The target was an HTH arsR-type domain-containing protein.

Target sequence: MNIMKKLKKTAKDLEGHMKGVANHRRIEIVFLIAGEDGLTLWQIAERLNCNMKTISEHIRRLVQAGLVNKKYRGQEVLHGLSPYGKIIYGFLKTFSYS

Starting binder: DEMLERLDYVLALAEPWDPEAVDLVFQISELGQQVRDGQGDPAEHFDQMEPLLRELQRKVLGSGEATPELKQAVIIFAEAFEAARAESAANQ

Predicted complex (target, then binder):
């Protein structure tokens, strides 16, 4: 087991991460930003053909679940997967190819 | 689109401050996305966005509690709005 993978999470912590991604739109967002790191909110909304309000709410839930990080670059707000978001993405990606 | 990019930043700074400002941002964004998507008449959409922007400006720029960063973001968004409106009018 790679020591970079943090295995000291409780079942309650894992529940939070899993519930945060348990929505088809949030899964789409995770896959999108895994493939294109550093998108703004409106770019995500455009890619998914969704209004900004809907995407904003899904992003908020992903951030609260610890799966997505915001990075501020000047007056741009960029979105990427956290280390735990990358782990969840890898899990979902594995199952999507079965 | 420059206007929607500036609005993203306004949204991020307004979220911890005032839900009414956030609601104004979402209303503006919906109209802005219709312009971007070529839906309807862009001049009418800009006309509808203008009073929402004026209300957002009054709320943010007239507040002693809004951060300087949020005030600057709204000023820059207003400039991008006017530029987009002028460009849209020139392209009709």
């Amino acid at each position: 087991m790679n020591i970079m993978k943090k295995l000291k999470k409780t079942a309650k912590d894992l529940e939070g991460h899993m519930k945060g991604v348990a929505n088809h739109r949030r899964i789409e967002i995770v896959f999108l930003i895994a493939g294109e790191d550093g998108l703004t909110l409106w770019q995500i909304a455009e890619r998914l053909n969704c209004n900004m309000k809907t995407i904003s709410e899904h992003i908020r839930r992903l951030v609260q679940a610890g799966l997505v990080n915001k990075k501020y670059r000047g007056q741009e707000v960029l979105h990427g997967l956290s280390p735990y978001g990358k782990i969840i993405y890898g899990f979902l990606k594995t199952f999507s190819y079965s | 689109d420059e206007m929607l990019e500036r609005l993203d930043y306004v949204l991020a700074l307004a979220e911890p401050w005032d839900p009414e400002a956030v609601d104004l941002v979402f209303q503006i964004s919906e109209l802005g996305q219709q312009v971007r998507d070529g839906q309807g008449d862009p001049a009418e959409h800009f006309d509808q966005m203008e009073p929402l922007l004026r209300e957002l400006q009054r709320k943010v720029l007239g507040s002693g509690e809004a951060t300087p960063e949020l005030k600057q973001a709204v000023i820059i968004f207003a400039e991008a709005f006017e530029a987009a409106r002028a460009e849209s009018a020139a392209n009709q």

However plausible, the structures and binding effects described here were computed, not measured.

The first variant changed binder Gln33 to Met, and the model reported greatly impaired binding. On helix 2, the glutamine had hydrogen-bonded to the backbone of target Cys50 and Met52. With methionine, the binder could not be placed reliably, so this sequence may have depended on those bonds. The starting design remained our baseline, meaning the best so far.

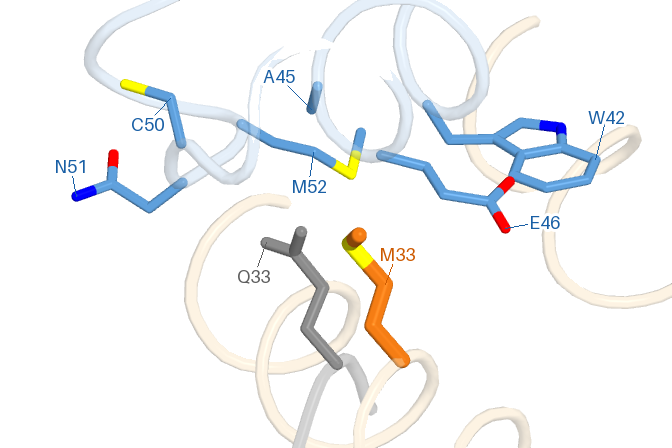
Binder Gln33 to Met, with the old side chain gray, the new one orange, and target residues including Cys50 and Met52 blue. Throughout, dashed lines are the polar contacts of just the one model drawn; the description keeps to bonds found in a majority of the models.

Against the same baseline, Gln33 to Tyr sharply lowered predicted affinity. Again, no trustworthy bound arrangement emerged. Tyrosine can form hydrogen bonds, but its bulky ring presumably could not reproduce the glutamine's approach to the target backbone. The edit was dropped.

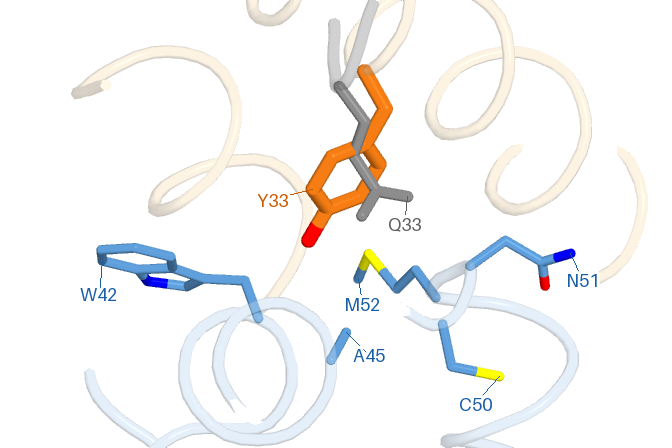
Binder Gln33 to Tyr, with target Trp42, Cys50 and Met52.

With Asp37 changed to Arg, the binder was predicted to bind more tightly. The aspartate, on helix 2, had no lasting partner, whereas arginine made a salt bridge with target Glu46 and a hydrogen bond to the backbone of target Cys50. A long, positive side chain apparently suited this spot, although binder Glu5 and Asp8 lost some contacts around target Thr40 and Trp42. This became the baseline.

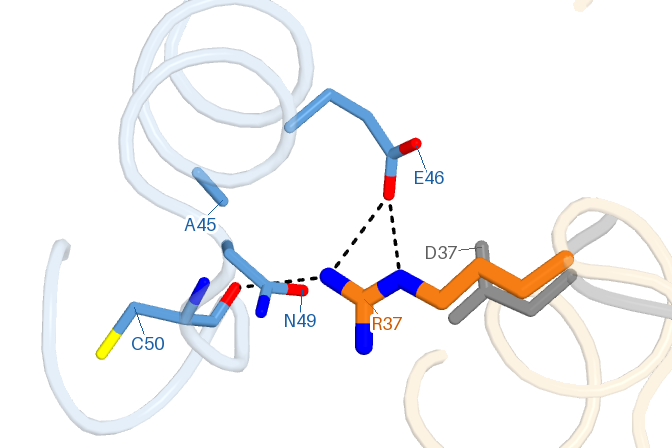
Binder Asp37 to Arg, with target Ala45, Glu46, Asn49 and Cys50.

For Gln33 to Met, now alongside Arg37, the model reported improved binding. Hydrogen bonds to target Glu46 and the Cys50 and Met52 backbone gave way to packing against Ala45, Glu46 and Met52, while binder Asp8 recovered its lost contacts. Why the reversal? Perhaps Arg37 now supplied the polar anchor, freeing position 33 for a flexible, nonpolar side chain. Met33 was carried forward.

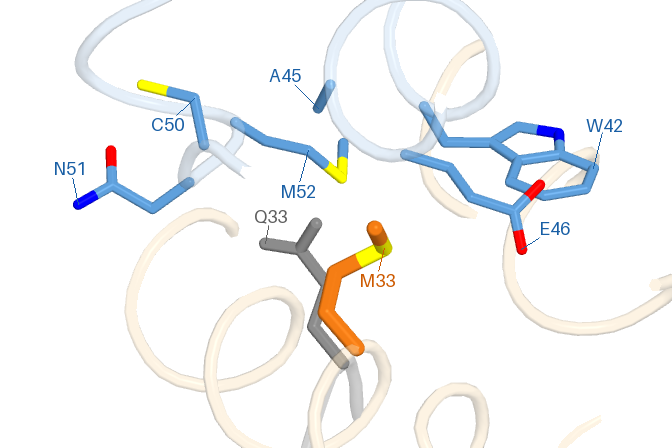
Binder Gln33 to Met, with target Ala45, Glu46, Cys50 and Met52.

Relative to that new baseline, Asp8 to Ile greatly reduced predicted affinity. This helix 1 aspartate had hydrogen-bonded to target Thr40 and the backbone of Leu41 and Trp42. Isoleucine preserved the packing against Leu41 and Trp42 and reached Met52, but could make none of those bonds, which probably mattered more. Asp8 stayed.

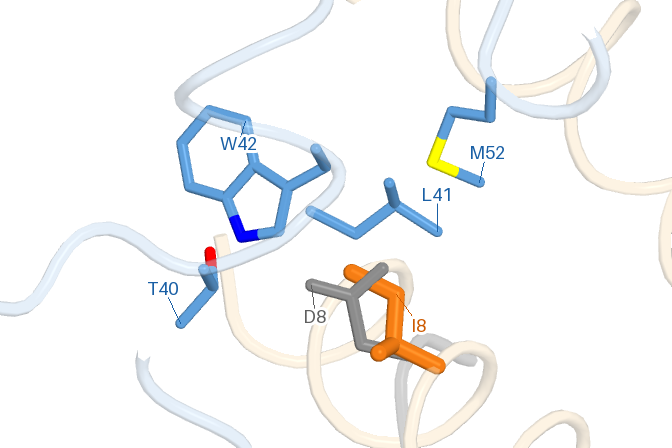
Binder Asp8 to Ile, with target Thr40, Leu41, Trp42 and Met52.

Once Asp8 was changed to Tyr, the binder was expected to bind far more loosely. The model found no dependable placement, leaving no new contacts to inspect. A large ring was plausibly a poor substitute for a small carboxylate tucked against the target backbone. The baseline stood.

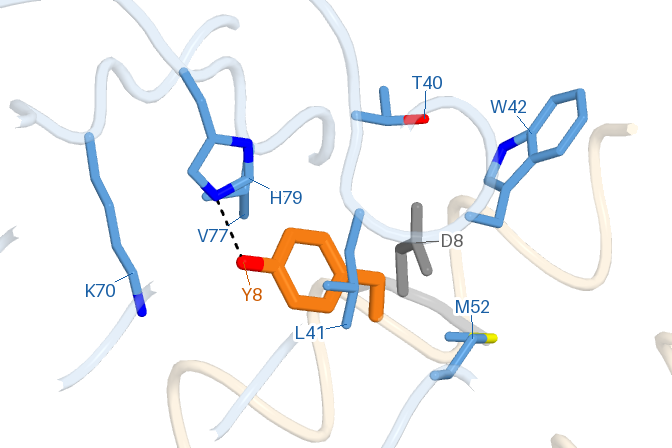
Binder Asp8 to Tyr, with target residues including Thr40, Leu41 and Trp42.

The prediction for Asp8 to Leu was severely impaired binding. Like isoleucine, leucine lay against target Leu41, Trp42 and Met52 without the aspartate's hydrogen bonds, and in both variants binder Glu15 lost its bond to target Ser56. Contacts gained elsewhere did not appear to compensate, and the edit was discarded.

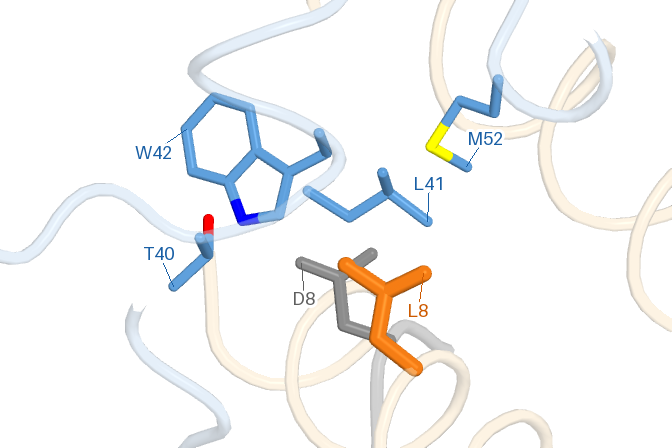
Binder Asp8 to Leu, with target Thr40, Leu41, Trp42 and Met52.

Compared with the baseline, Tyr9 to Gln lowered computed affinity. Either side chain at this helix 1 position rested against target Gln75, so the local contact explained little. Elsewhere, binder Arg6 and Glu15 lost hydrogen bonds and Met33 left target Met52, suggesting that the ring helped seat the binder. Tyr9 was retained.

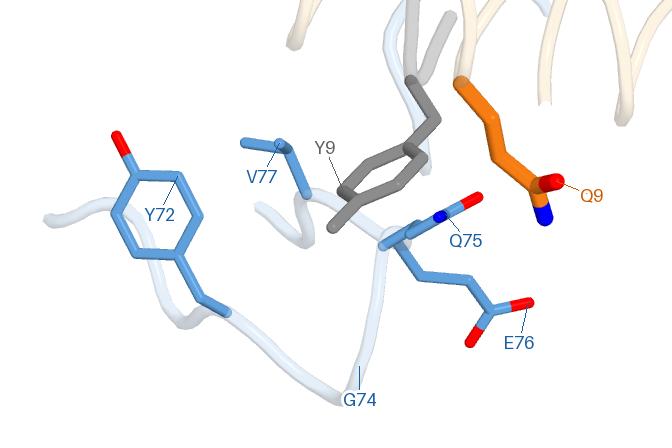
Binder Tyr9 to Gln, with target residues including Tyr72 and Gln75.

With Ser29 changed to Trp, the modelled binder held the target much more loosely. The small serine on helix 2 had sat against target Met52, and with tryptophan no convincing complex formed. The likeliest reading was a lack of room. The baseline kept its serine.

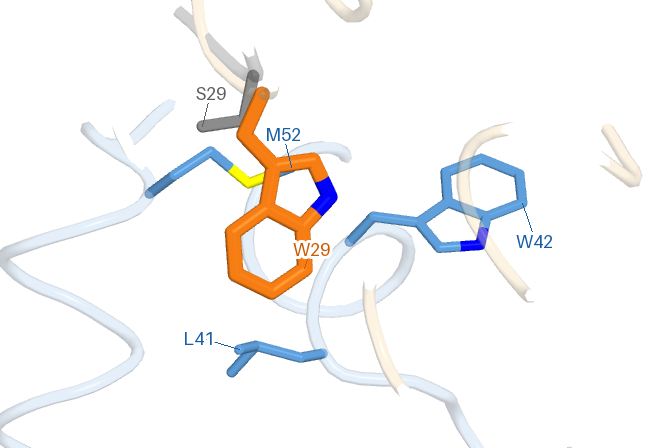
Binder Ser29 to Trp, with target Leu41, Trp42 and Met52.

For Glu5 to Asp, the model returned improved binding. Both acids, on helix 1, lay near the negative charge of target Glu76, but the shorter aspartate also hydrogen-bonded to target Trp42. Binder Met33 gained packing against that tryptophan too, while Arg6 and Arg37 gave up contacts with target Gln75 and Asn49, respectively. With charge unchanged, the benefit probably came from geometry. Asp5 joined the baseline.

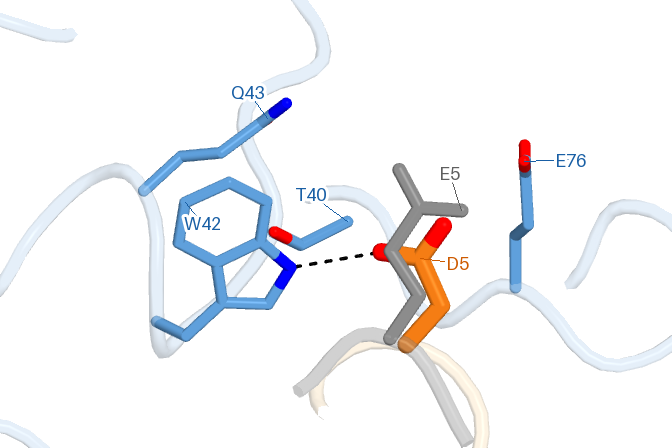
Binder Glu5 to Asp, with target Thr40, Trp42, Gln43 and Glu76.

Against this updated baseline, Ile76 to Asp left predicted affinity about level. On binder helix 4, isoleucine had only grazed target Gln75, whereas aspartate hydrogen-bonded to it. A new bond need not be a net gain, and this one may merely have replaced bonds to water. The edit was not kept.

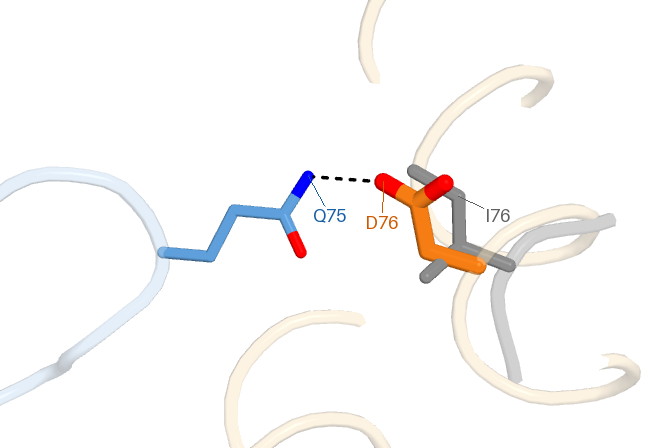
Binder Ile76 to Asp, with target Gln75.

After the edit of Asp1 to Ile, the binder was predicted to bind more loosely. In the loop at the binder's tip, aspartate had leaned on target Trp42, which isoleucine scarcely reached. Extra hydrophobicity seemingly offered nothing without close packing, so Asp1 remained.

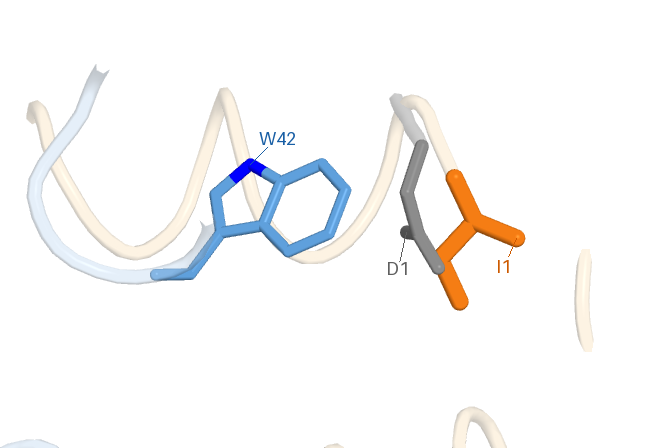
Binder Asp1 to Ile, with target Trp42.

The computed result for Arg6 to Glu was impaired binding. The helix 1 arginine had only brushed target Gln75 and Glu76, and glutamate brushed just Gln75. Such faint contacts explained little, though another negative charge near target Glu76 could have been repulsive. The baseline was unchanged.

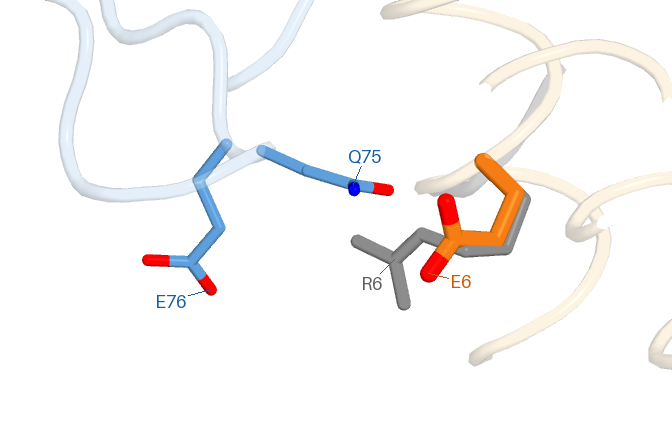
Binder Arg6 to Glu, with target Gln75 and Glu76.

Set against the baseline, Ser29 to Met reduced predicted affinity. Methionine still contacted target Met52, but binder Met33 and Arg37 both lost their hold on target Ala45. Added bulk may have nudged helix 2 away, with flexible methionine less disruptive than tryptophan had been. Ser29 stayed.

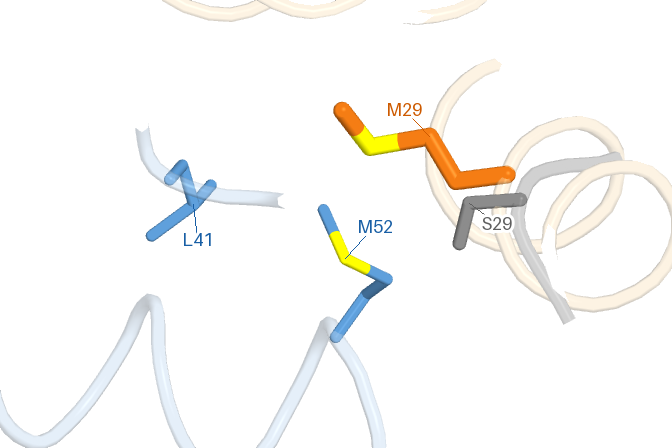
Binder Ser29 to Met, with target Leu41 and Met52.

With Glu2 changed to Ile, the binder was expected to bind about as before. Neither residue, early in helix 1, engaged the target consistently. Some packing appeared elsewhere, on target Tyr72 and Gln75, without evident benefit, and the edit was left behind.

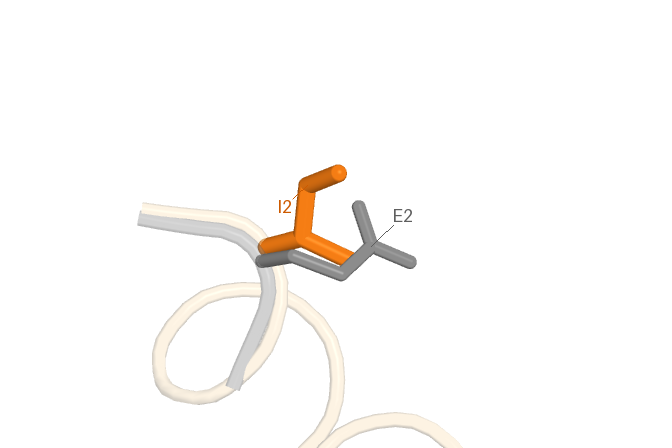
Binder Glu2 to Ile, with no target residue near enough to draw.

For His45 to Gln, the model reported essentially unaltered binding. This helix 3 position had no stable target partner before or after, which probably explained the indifference. The baseline kept His45.

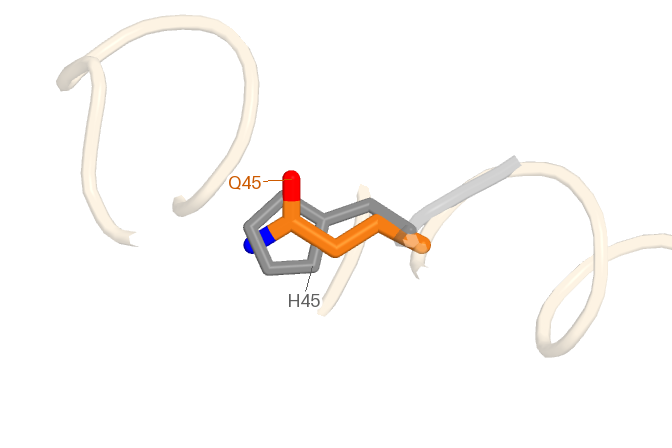
Binder His45 to Gln, with no target residue close enough to show.

Relative to the baseline, Leu11 to Arg lowered modelled affinity. The helix 1 leucine had lightly touched target Leu41 and Ser56. Arginine packed against Leu41 but brought positive charge near target Lys70, and binder Asp8 lost its hydrogen bonds. Either repulsion or that disturbance could have been responsible, and the edit was set aside.

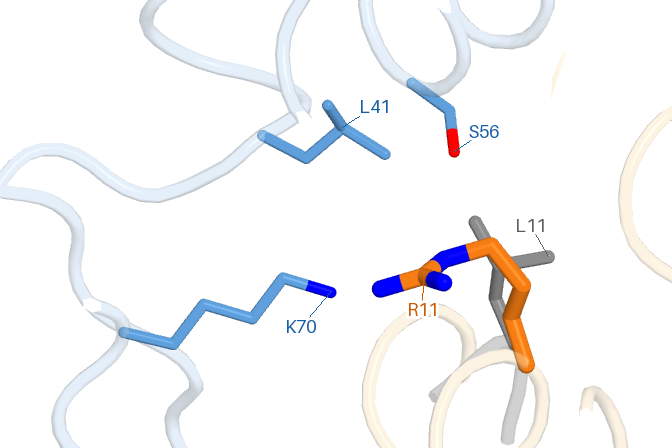
Binder Leu11 to Arg, with target Leu41, Ser56 and Lys70.

Once Glu30 was changed to Asp, the binder was predicted to hold the target much as before. Both acids, on helix 2, only skimmed target Asn51, so shortening the side chain presumably disturbed little. Glu30 was retained.

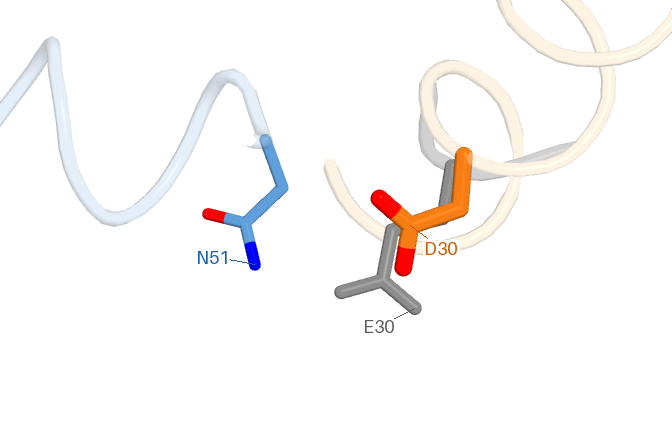
Binder Glu30 to Asp, with target Asn51.

The best design overall therefore combined Asp37 to Arg, Gln33 to Met and Glu5 to Asp. It ranked far above the start in predicted binding, and its interface was modelled with confidence.

Final binder: DEMLDRLDYVLALAEPWDPEAVDLVFQISELGMQVRRGQGDPAEHFDQMEPLLRELQRKVLGSGEATPELKQAVIIFAEAFEAARAESAANQ

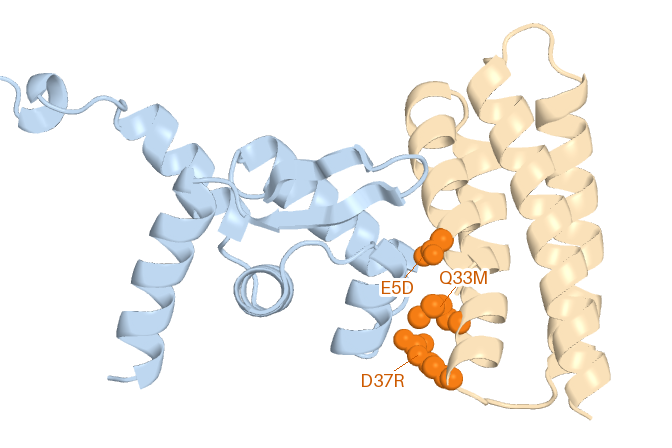
The whole final complex, with the target pale blue, the binder pale orange, and the changed side chains Asp5, Met33 and Arg37 as orange spheres.

So what did this target want from a binder? On helix 1, the predictions favored short acids: Asp5 bonding to target Trp42, and especially Asp8 bonding to target Thr40 and the neighboring backbone. Around them, binder Asp1 and Leu4 lay against target Trp42, aromatic Tyr9 met target Tyr72 and Gln75, and Glu15 paired with target Ser56 and Lys70.

On helix 2, they favored a small residue at 29, arginine at 37 reaching the backbone of target Ala45 and Cys50, and, with that arginine present, methionine at 33 against target Trp42, Ala45, Glu46 and Met52. Binder Phe26 covered target Met52, Lys53 and Ser56, and binder Arg36 formed a salt bridge with target Glu46, though these, like Leu4 and Glu15, were never varied.

The predictions argued against hydrophobic replacements at 1 and 8, glutamine at 9, bulk at 29, and new like charges near target Glu76 or Lys70. They favored trading hydrogen bonds for packing at position 33 only once a nearby polar anchor was in place.